A nanobody against an antibiotic biosynthesis monooxygenase

The surface this nanobody covered, on an antibiotic biosynthesis monooxygenase from Alphaproteobacteria, combined a stretch of loops and short helices with neighbouring strands, mixing acidic, basic and hydrophobic side chains. All structures and binding effects described here were computed, and none is an experimental finding.

Target sequence: MIARLWRGRATTQAERYYRHATATVFPELAKLRGHRGAWLLRREVDGQTEFLALTLWDSVDAIKAFAGEDISVAIVEPEGQTALSAYDDFAVHYEVAFTTP

Starting nanobody: QVQLVESGGGLVQAGGSLRLACIASGRISSNYQVAWFRQAPGKEREFVAAIILRGGRTYYGESVKGRFTISRDNAKNTVYLQMNRLKPEDTAVYFCAARELQRGDFYSPNADYFWGQGTQVTVSS

The two are predicted to dock like this:
Amino acid sequence: MIARLWRGRATTQAERYYRHATATVFPELAKLRGHRGAWLLRREVDGQTEFLALTLWDSVDAIKAFAGEDISVAIVEPEGQTALSAYDDFAVHYEVAFTTP
Amino acid sequence: QVQLVESGGGLVQAGGSLRLACIASGRISSNYQVAWFRQAPGKEREFVAAIILRGGRTYYGESVKGRFTISRDNAKNTVYLQMNRLKPEDTAVYFCAARELQRGDFYSPNADYFWGQGTQVTVSS
Repeated sequence: MIARLWRGRATTQAERYYRHATATVFPELAKLRGHRGAWLLRREVDGQTEFLALTLWDSVDAIKAFAGEDISVAIVEPEGQTALSAYDDFAVHYEVAFTTP
Repeated sequence: QVQLVESGGGLVQAGGSLRLACIASGRISSNYQVAWFRQAPGKEREFVAAIILRGGRTYYGESVKGRFTISRDNAKNTVYLQMNRLKPEDTAVYFCAARELQRGDFYSPNADYFWGQGTQVTVSS
């Protein structure tokens, strides 16, 4: 099982990004085979809202259905690019070493 | 240092097609994003399309989705914008822009582009 992490920051349009992510991005991910869950985390930092998208996947091949052959490249749709003041160009991947129910 | 030159602009009848080229001088690695923007007189610059050279992922502005296609020719260090079913509202100066993808730090959308000089596209009704 693999965790994929991506970050974005918003100054004035955090609610716009939140609505885009929860209404469009995450519902579409839930349809993909091998997608196992998602969390959209947020915190306030330096006057900005920072989001962290944590998604769980069965395998690299499952992630490729979302991210393409180079899974390290982040997928940031134009609506997200408009709402965010900064974001990761690359997602980071972790093997899930331990989990609890 | 990257320098960008656009070509292929011109006058075209509504419903017609044009193919713009963005030719890079200097080294563009797979870690670059290349984008097209356009600006009509009296209007703000509008995002048109982008391609991330690593993996070939493409993005389109809503007003051009389904009509325009961005692509690359690795052998010629060139990015193309194929513009089909052109409308008078597509009339603008089209700019090619490139930026390097950022590792480890956030990307800020407004800071890091290298810009071409632009090419005029005029669509007559």

Numbering runs sequentially along each chain, without an antibody scheme. Every swap was in the binder, and each variant was built on and compared with the reference, the best design up to that point.

The first variant combined L101F, R103S and Y107R in CDR3. L101 had rested on target D89 and F90, R103 on F90, and Y107 on Y87 and D89, with a backbone hydrogen bond to Y87. When these swaps were introduced, predicted binding weakened. The variant could not be placed reliably on the target, perhaps because so much packing around Y87 to F90 was disturbed at once.

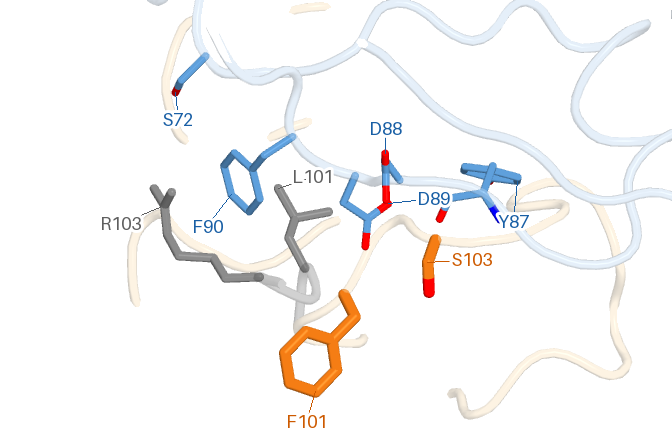
L101F and R103S near target D89 and F90, overlaid on the earlier pose, with old side chains gray, new ones orange and target residues blue. Here and below, any dashes link polar atoms that lie close in one sampled model; the description keeps to bonds found in a majority of the models.

Next came R57M in CDR2 and F106S in CDR3. R57 had lain against target I75, while F106 covered R7, G8, R9, E50, A86 and Y87. Introduced into this binder, the pair was a predicted setback. No dependable pose emerged, so the loss of a charge could not be separated from the loss of a ring.

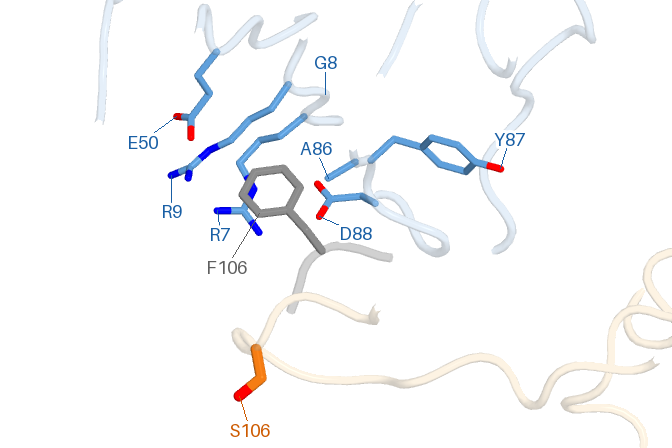
F106S near target R7, R9 and Y87, overlaid on the earlier pose.

Q102R, Y107P and A111D were tried together in CDR3. Q102 had made a backbone hydrogen bond to target D89, Y107 lay along Y87 and D89, and A111 had no lasting contact. Basically, the trio pushed predicted binding upward, and it became the reference. R102 kept the backbone bond, P107 leaned on target R9, and D111 stayed clear. Binder N110 gained packing on A86 and hydrogen bonds to D89 and the Y87 backbone. Proline may have reshaped the loop, though no swap could be credited alone.

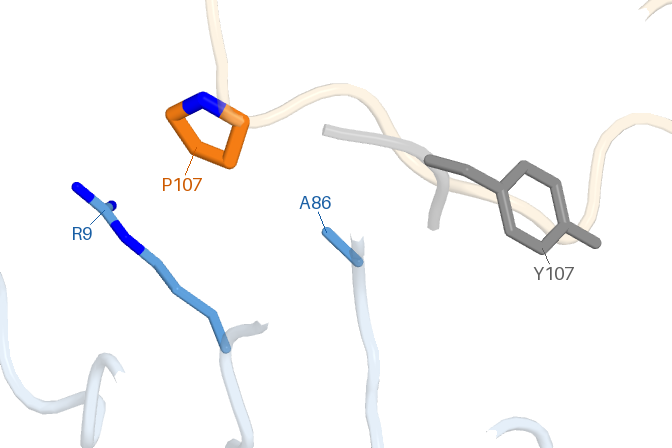
Y107P near target R9 and A86, with the old binder overlaid on the new pose.

Q33R in CDR1 was then combined with R102Y and P107F. Q33 had hydrogen-bonded to target Q81, R102 held D89 through a backbone bond, and P107 touched R9. With these swaps, modelled binding was greatly weakened. The pose became uncertain; two new aromatic rings may have been more than the loop could accommodate.

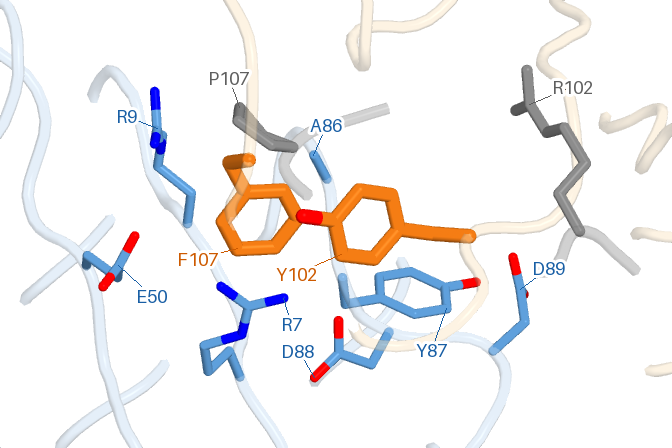
R102Y and P107F near target R9, Y87 and D89.

P109Q changed a CDR3 proline that had only grazed target S85 and A86. The swap was a setback for predicted binding. Glutamine still brushed S85, but neighbouring binder N110 lost its hold on target Y87 and D89. The proline probably mattered more for loop shape than for direct contact.

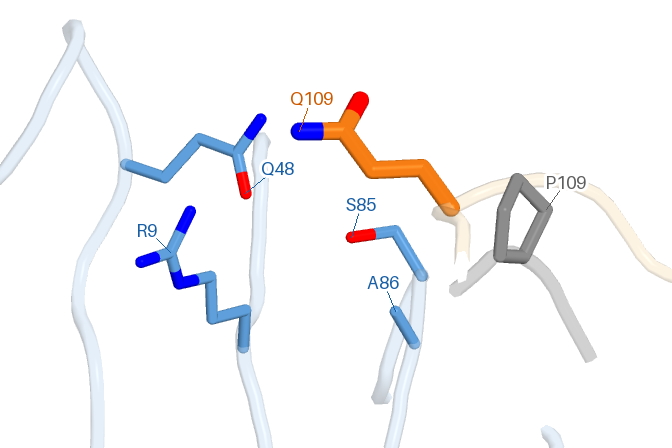
P109Q beside target S85 and A86.

F106N replaced the ring spread over target R7 to R9, E50, A86 and Y87. It pushed predicted binding upward and was carried forward. N106 hydrogen-bonded to target R9, binder D105 gained a backbone bond to R7, and P107 settled on R7 and A86. Binder N110 gave up contacts with A86, Y87 and D89, so those were evidently dispensable here. A small amide likely suited this charged patch and left room for its neighbours to approach.

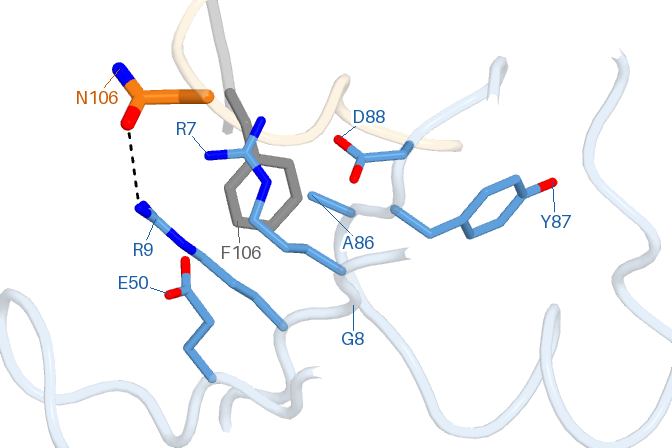
F106N among target R7, R9, E50 and A86.

Q33K and D105K followed. Q33 by then only skimmed target Q81, and D105 had its backbone bond to R7. When both lysines were introduced, computed binding improved, giving a new reference. K33 hydrogen-bonded to target Q81 and Y87, while K105 retained the R7 bond. Binder S108 gained a bond to D89 and N110 one to Y87, although N110 loosened from L84 and S85. Lysine's reach plausibly helped at 33, but the two contributions were not separated.

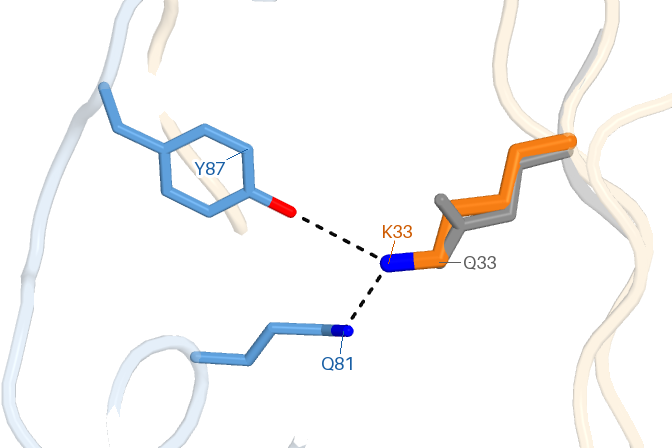
Q33K with target Q81 and Y87.

N110S shortened a CDR3 residue that had bonded to the target backbone at Q81 and S85, and both bonded to and packed against Y87. The change was predicted to be neutral, and asparagine stayed. Serine bonded to the L84 and S85 backbone and still touched Y87, while binder R54 slipped off target F90. One small polar side chain could apparently stand in for another.

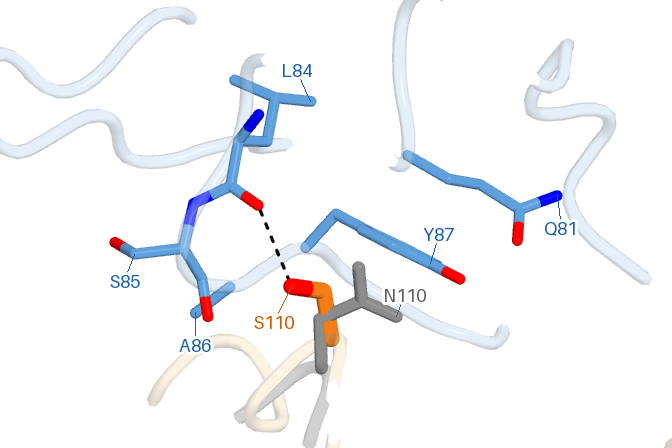
N110S alongside target Q81, L84, S85 and Y87.

R54L, R57T and Y59I all fell in CDR2. R54 had formed a salt bridge with target D70 and lain on V73 and F90. R57 bonded to the F66 backbone and touched I75, and Y59 bonded to the V76 backbone while covering V76 to P78. Together the swaps drove predicted binding sharply downward. No trustworthy pose remained, plausibly because the shorter replacements could not recreate those polar anchors.

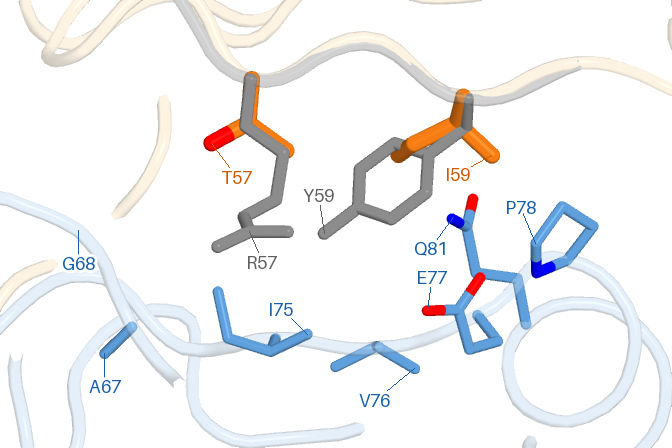
Y59I and R57T near target I75 to P78, overlaid on the earlier pose.

Y59F and S108G each removed a hydroxyl. Y59 had bonded to the target V76 backbone, and S108, in CDR3, to D89, besides pairing backbones with Y87. With both swaps in place, predicted binding was much weaker. F59 still covered E77 and P78, G108 kept the backbone pairing, and binder I52 picked up target V73. The bonds to V76 and D89 were gone, however, suggesting that at least one hydroxyl mattered.

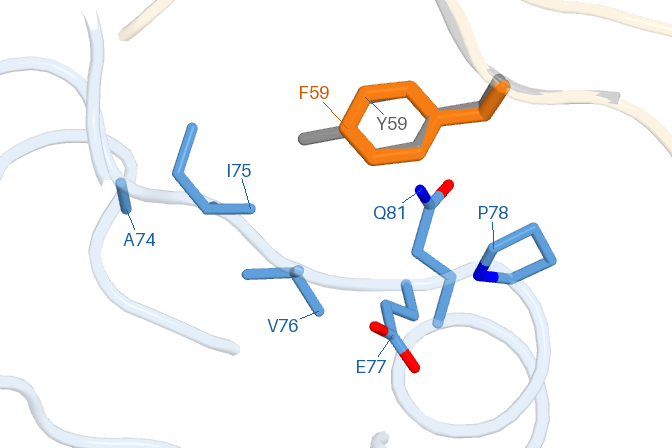
Y59F against target V76, E77 and P78.

Another variant carried Y59N with R99L and R103F in CDR3. Y59 had sat on target V76 to P78, R99 formed a salt bridge with D89, and R103 rested on F90. This set was a major setback for modelled binding. The binder found no convincing placement. Losing both the ring and the D89 charge partner was a plausible cause, though the swaps could not be disentangled.

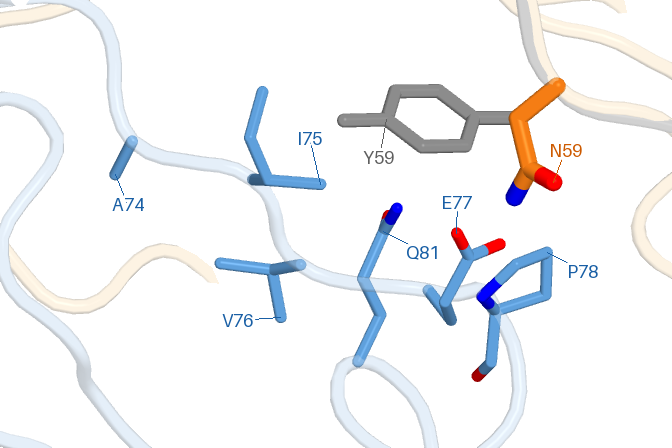
Y59N near target V76 to P78, overlaid on the earlier pose.

N110L exchanged the amide bonded to target Q81 and Y87 for a hydrocarbon of similar size. It moved predicted binding downward. Leucine packed on Q81, L84, S85 and Y87 and kept the backbone pairing with S85, but made no side-chain hydrogen bonds. Since serine had been tolerated, this site seemed to prefer polarity to extra packing.

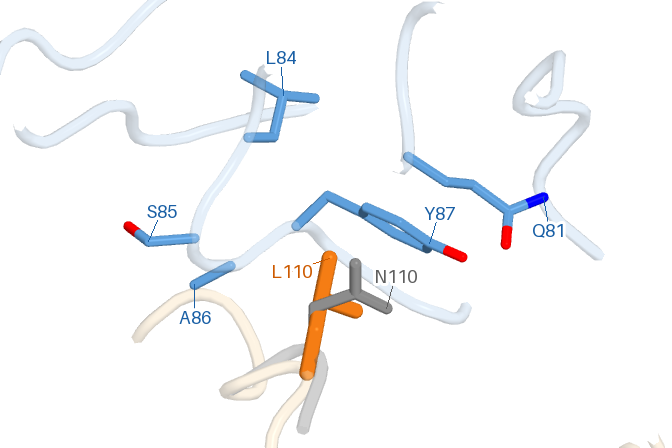
N110L among target Q81, L84, S85 and Y87.

Y59K and K105Q altered the ring on target V76 to P78 and the residue with a backbone bond to R7. When they were introduced, computed binding weakened greatly. K59 formed a salt bridge with target E77, Q105 shifted onto A86 and Y87, and binder I52 touched V73. Meanwhile binder N106 and P107 left target R9, and S108 released D89. The new ion pair apparently could not offset losses in both loops.

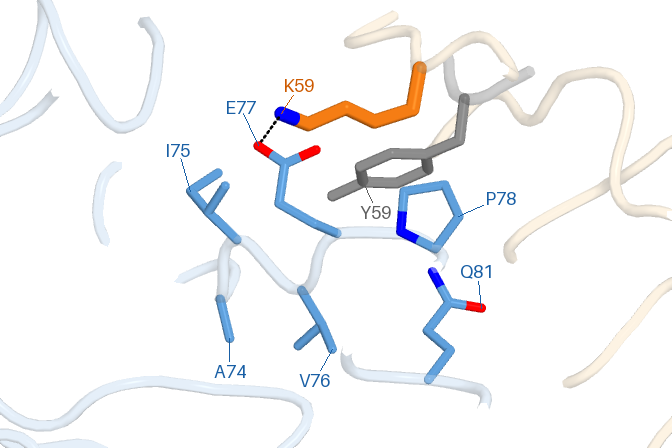
Y59K beside target V76, E77 and P78.

R54Q took the charge from the arginine that had paired with target D70 and lain on V73 and F90. Alone, it was a predicted setback. Glutamine hydrogen-bonded to D70 and packed on D70 and V73, but did not reach F90; binder N110 added a bond to the target L84 backbone. Arginine's charge and length probably both counted.

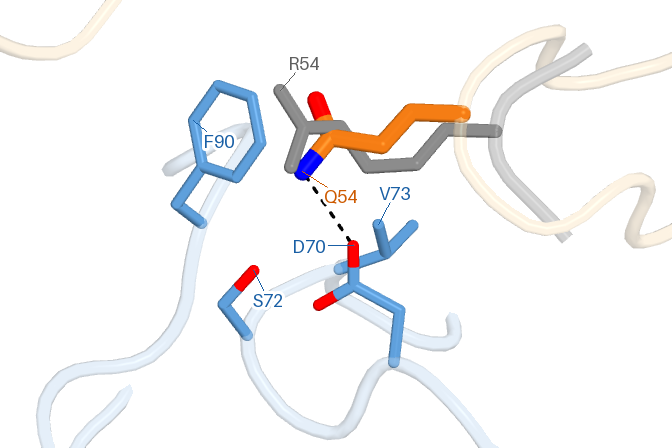
R54Q with target D70, V73 and F90.

E100Y, G104E and P109I changed CDR3 residues that had only lightly touched the target, at D89, at R7, and at S85 and A86 respectively. They pushed predicted binding steeply downward. There was no reliable pose, and such slight contacts hardly explained the loss. Replacing a glycine and a proline may have upset the loop's conformation.

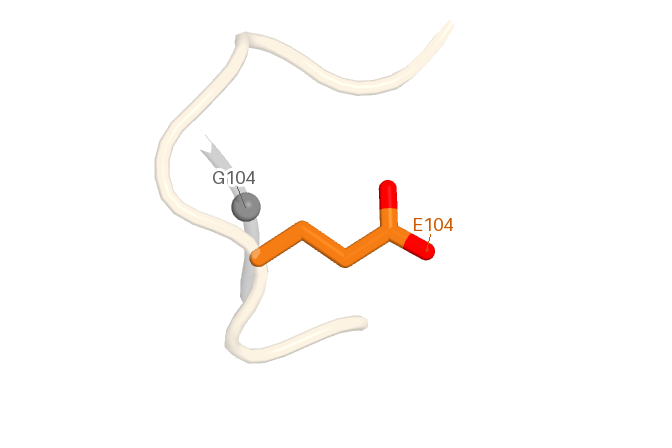
G104E, with no target residue close enough to be drawn.

R57G was paired with S108K. R57 had held the target F66 backbone and I75, while S108 bonded to Y87 and D89. With these swaps, modelled binding was far weaker. G57 had no lasting contact, and binder Y59 came off target V76 and E77, although I52 gained V73. K108 kept the Y87 backbone pairing but did not engage D89 despite its opposite charge. Either site could have been responsible.

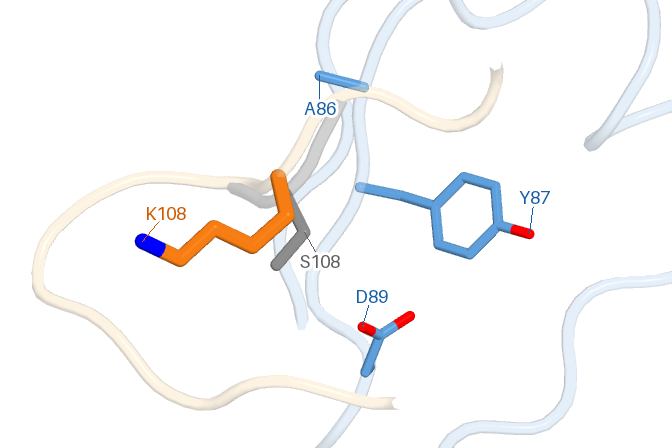
S108K near target A86, Y87 and D89.

L101R, P107L and N110D came next. L101 had rested on target D89 and F90, P107 on R7, R9, A86 and Y87, and N110 bonded to Q81, S85 and Y87. The combination was a large setback for predicted binding. Its pose could not be pinned down. Leucine may have loosened the loop, and aspartate cannot donate hydrogen bonds to backbone carbonyls as asparagine can, but neither effect was isolated.

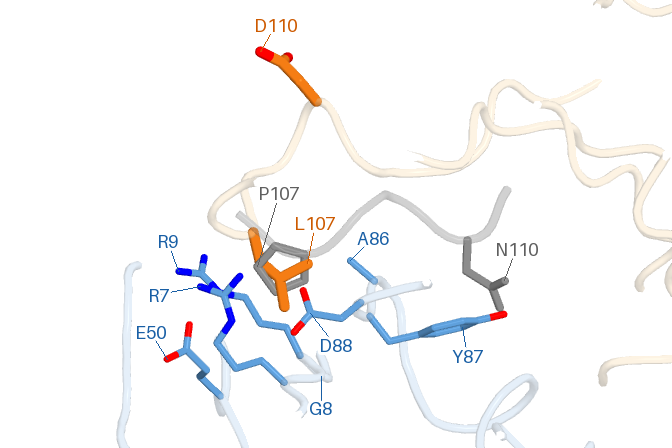
P107L and N110D, with target R7, R9, A86 and Y87.

R57G was then made alone, removing the side chain that reached target F66 and I75. Basically, it sent predicted binding far downward. Glycine again made no lasting contact, and new packing by binder I52 on target V73 and Y59 on I75 did not compensate. The arginine therefore seemed a key anchor, and its loss could account for the earlier result with S108K.

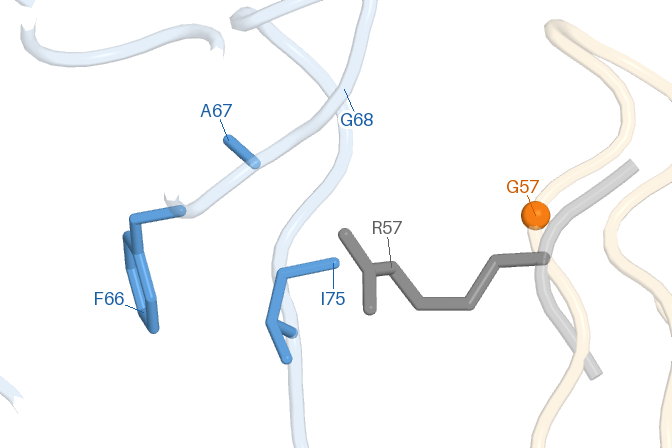
R57G near target F66 and I75.

S108H put a ring in place of the serine that had paired backbones with target Y87 and bonded to D89. When it was introduced, predicted binding improved, and the swap was kept. Histidine preserved both bonds and also packed on D89. Binder N110 traded its hydrogen bond to Y87 for one to the L84 backbone and packing on S85. The imidazole probably helped by adding contact surface while still serving the carboxylate.

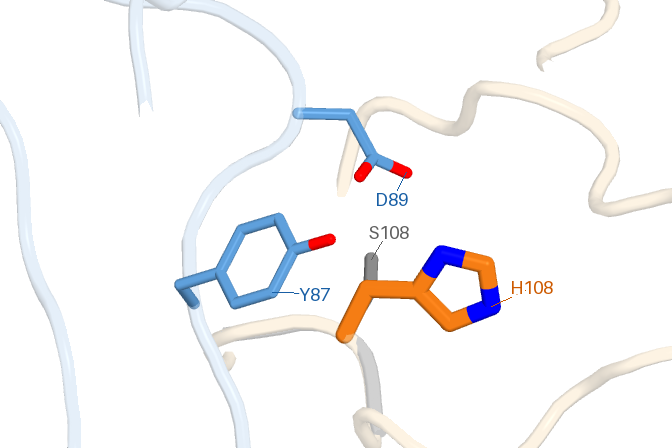
S108H with target Y87 and D89.

That variant was the best overall, carrying Q33K, Q102R, D105K, F106N, Y107P, S108H and A111D. It was predicted to bind far better than the starting nanobody, with a confidently modelled interface.

Final sequence: QVQLVESGGGLVQAGGSLRLACIASGRISSNYKVAWFRQAPGKEREFVAAIILRGGRTYYGESVKGRFTISRDNAKNTVYLQMNRLKPEDTAVYFCAARELRRGKNPHPNDDYFWGQGTQVTVSS

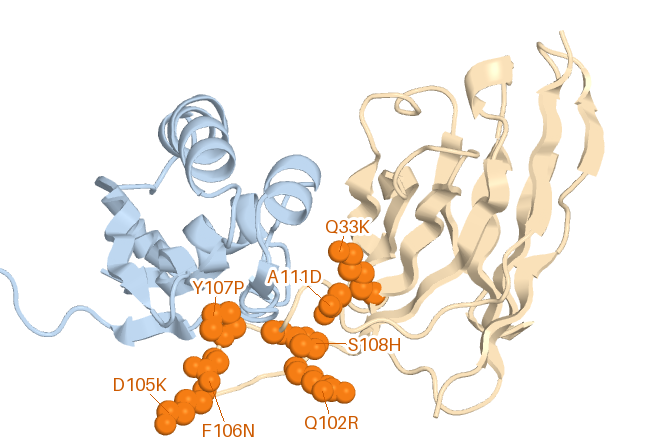
The whole final complex, with the target pale blue, the binder pale orange and side chains that differ from the start as orange spheres.

On the target's F66 to P78 stretch, the predictions favored long side chains that both pack and make polar bonds: binder R54 at D70, R57 at the F66 backbone and I75, and Y59 over V76 to P78. The arginines were each tested alone, whereas the tyrosine was only changed alongside other swaps. Around target D89 and F90, the favored binder offered a positive charge at 99, packing from L101 and R103, and a hydrogen-bonding ring at 108, whose backbone paired with Y87. Of these, only 108 was tested singly.

Elsewhere the predictions favored asparagine over phenylalanine at binder 106, facing target R9, and a small polar residue at 110, along target Q81 to Y87. Proline was preferred at 109, while lysines at 33 and 105 and proline at 107 arrived in favorable combinations. They argued against shortening the CDR2 anchors, trading hydrogen bonds for hydrophobic contact at 110, and replacing CDR3 prolines or glycine merely because they touch little of the target.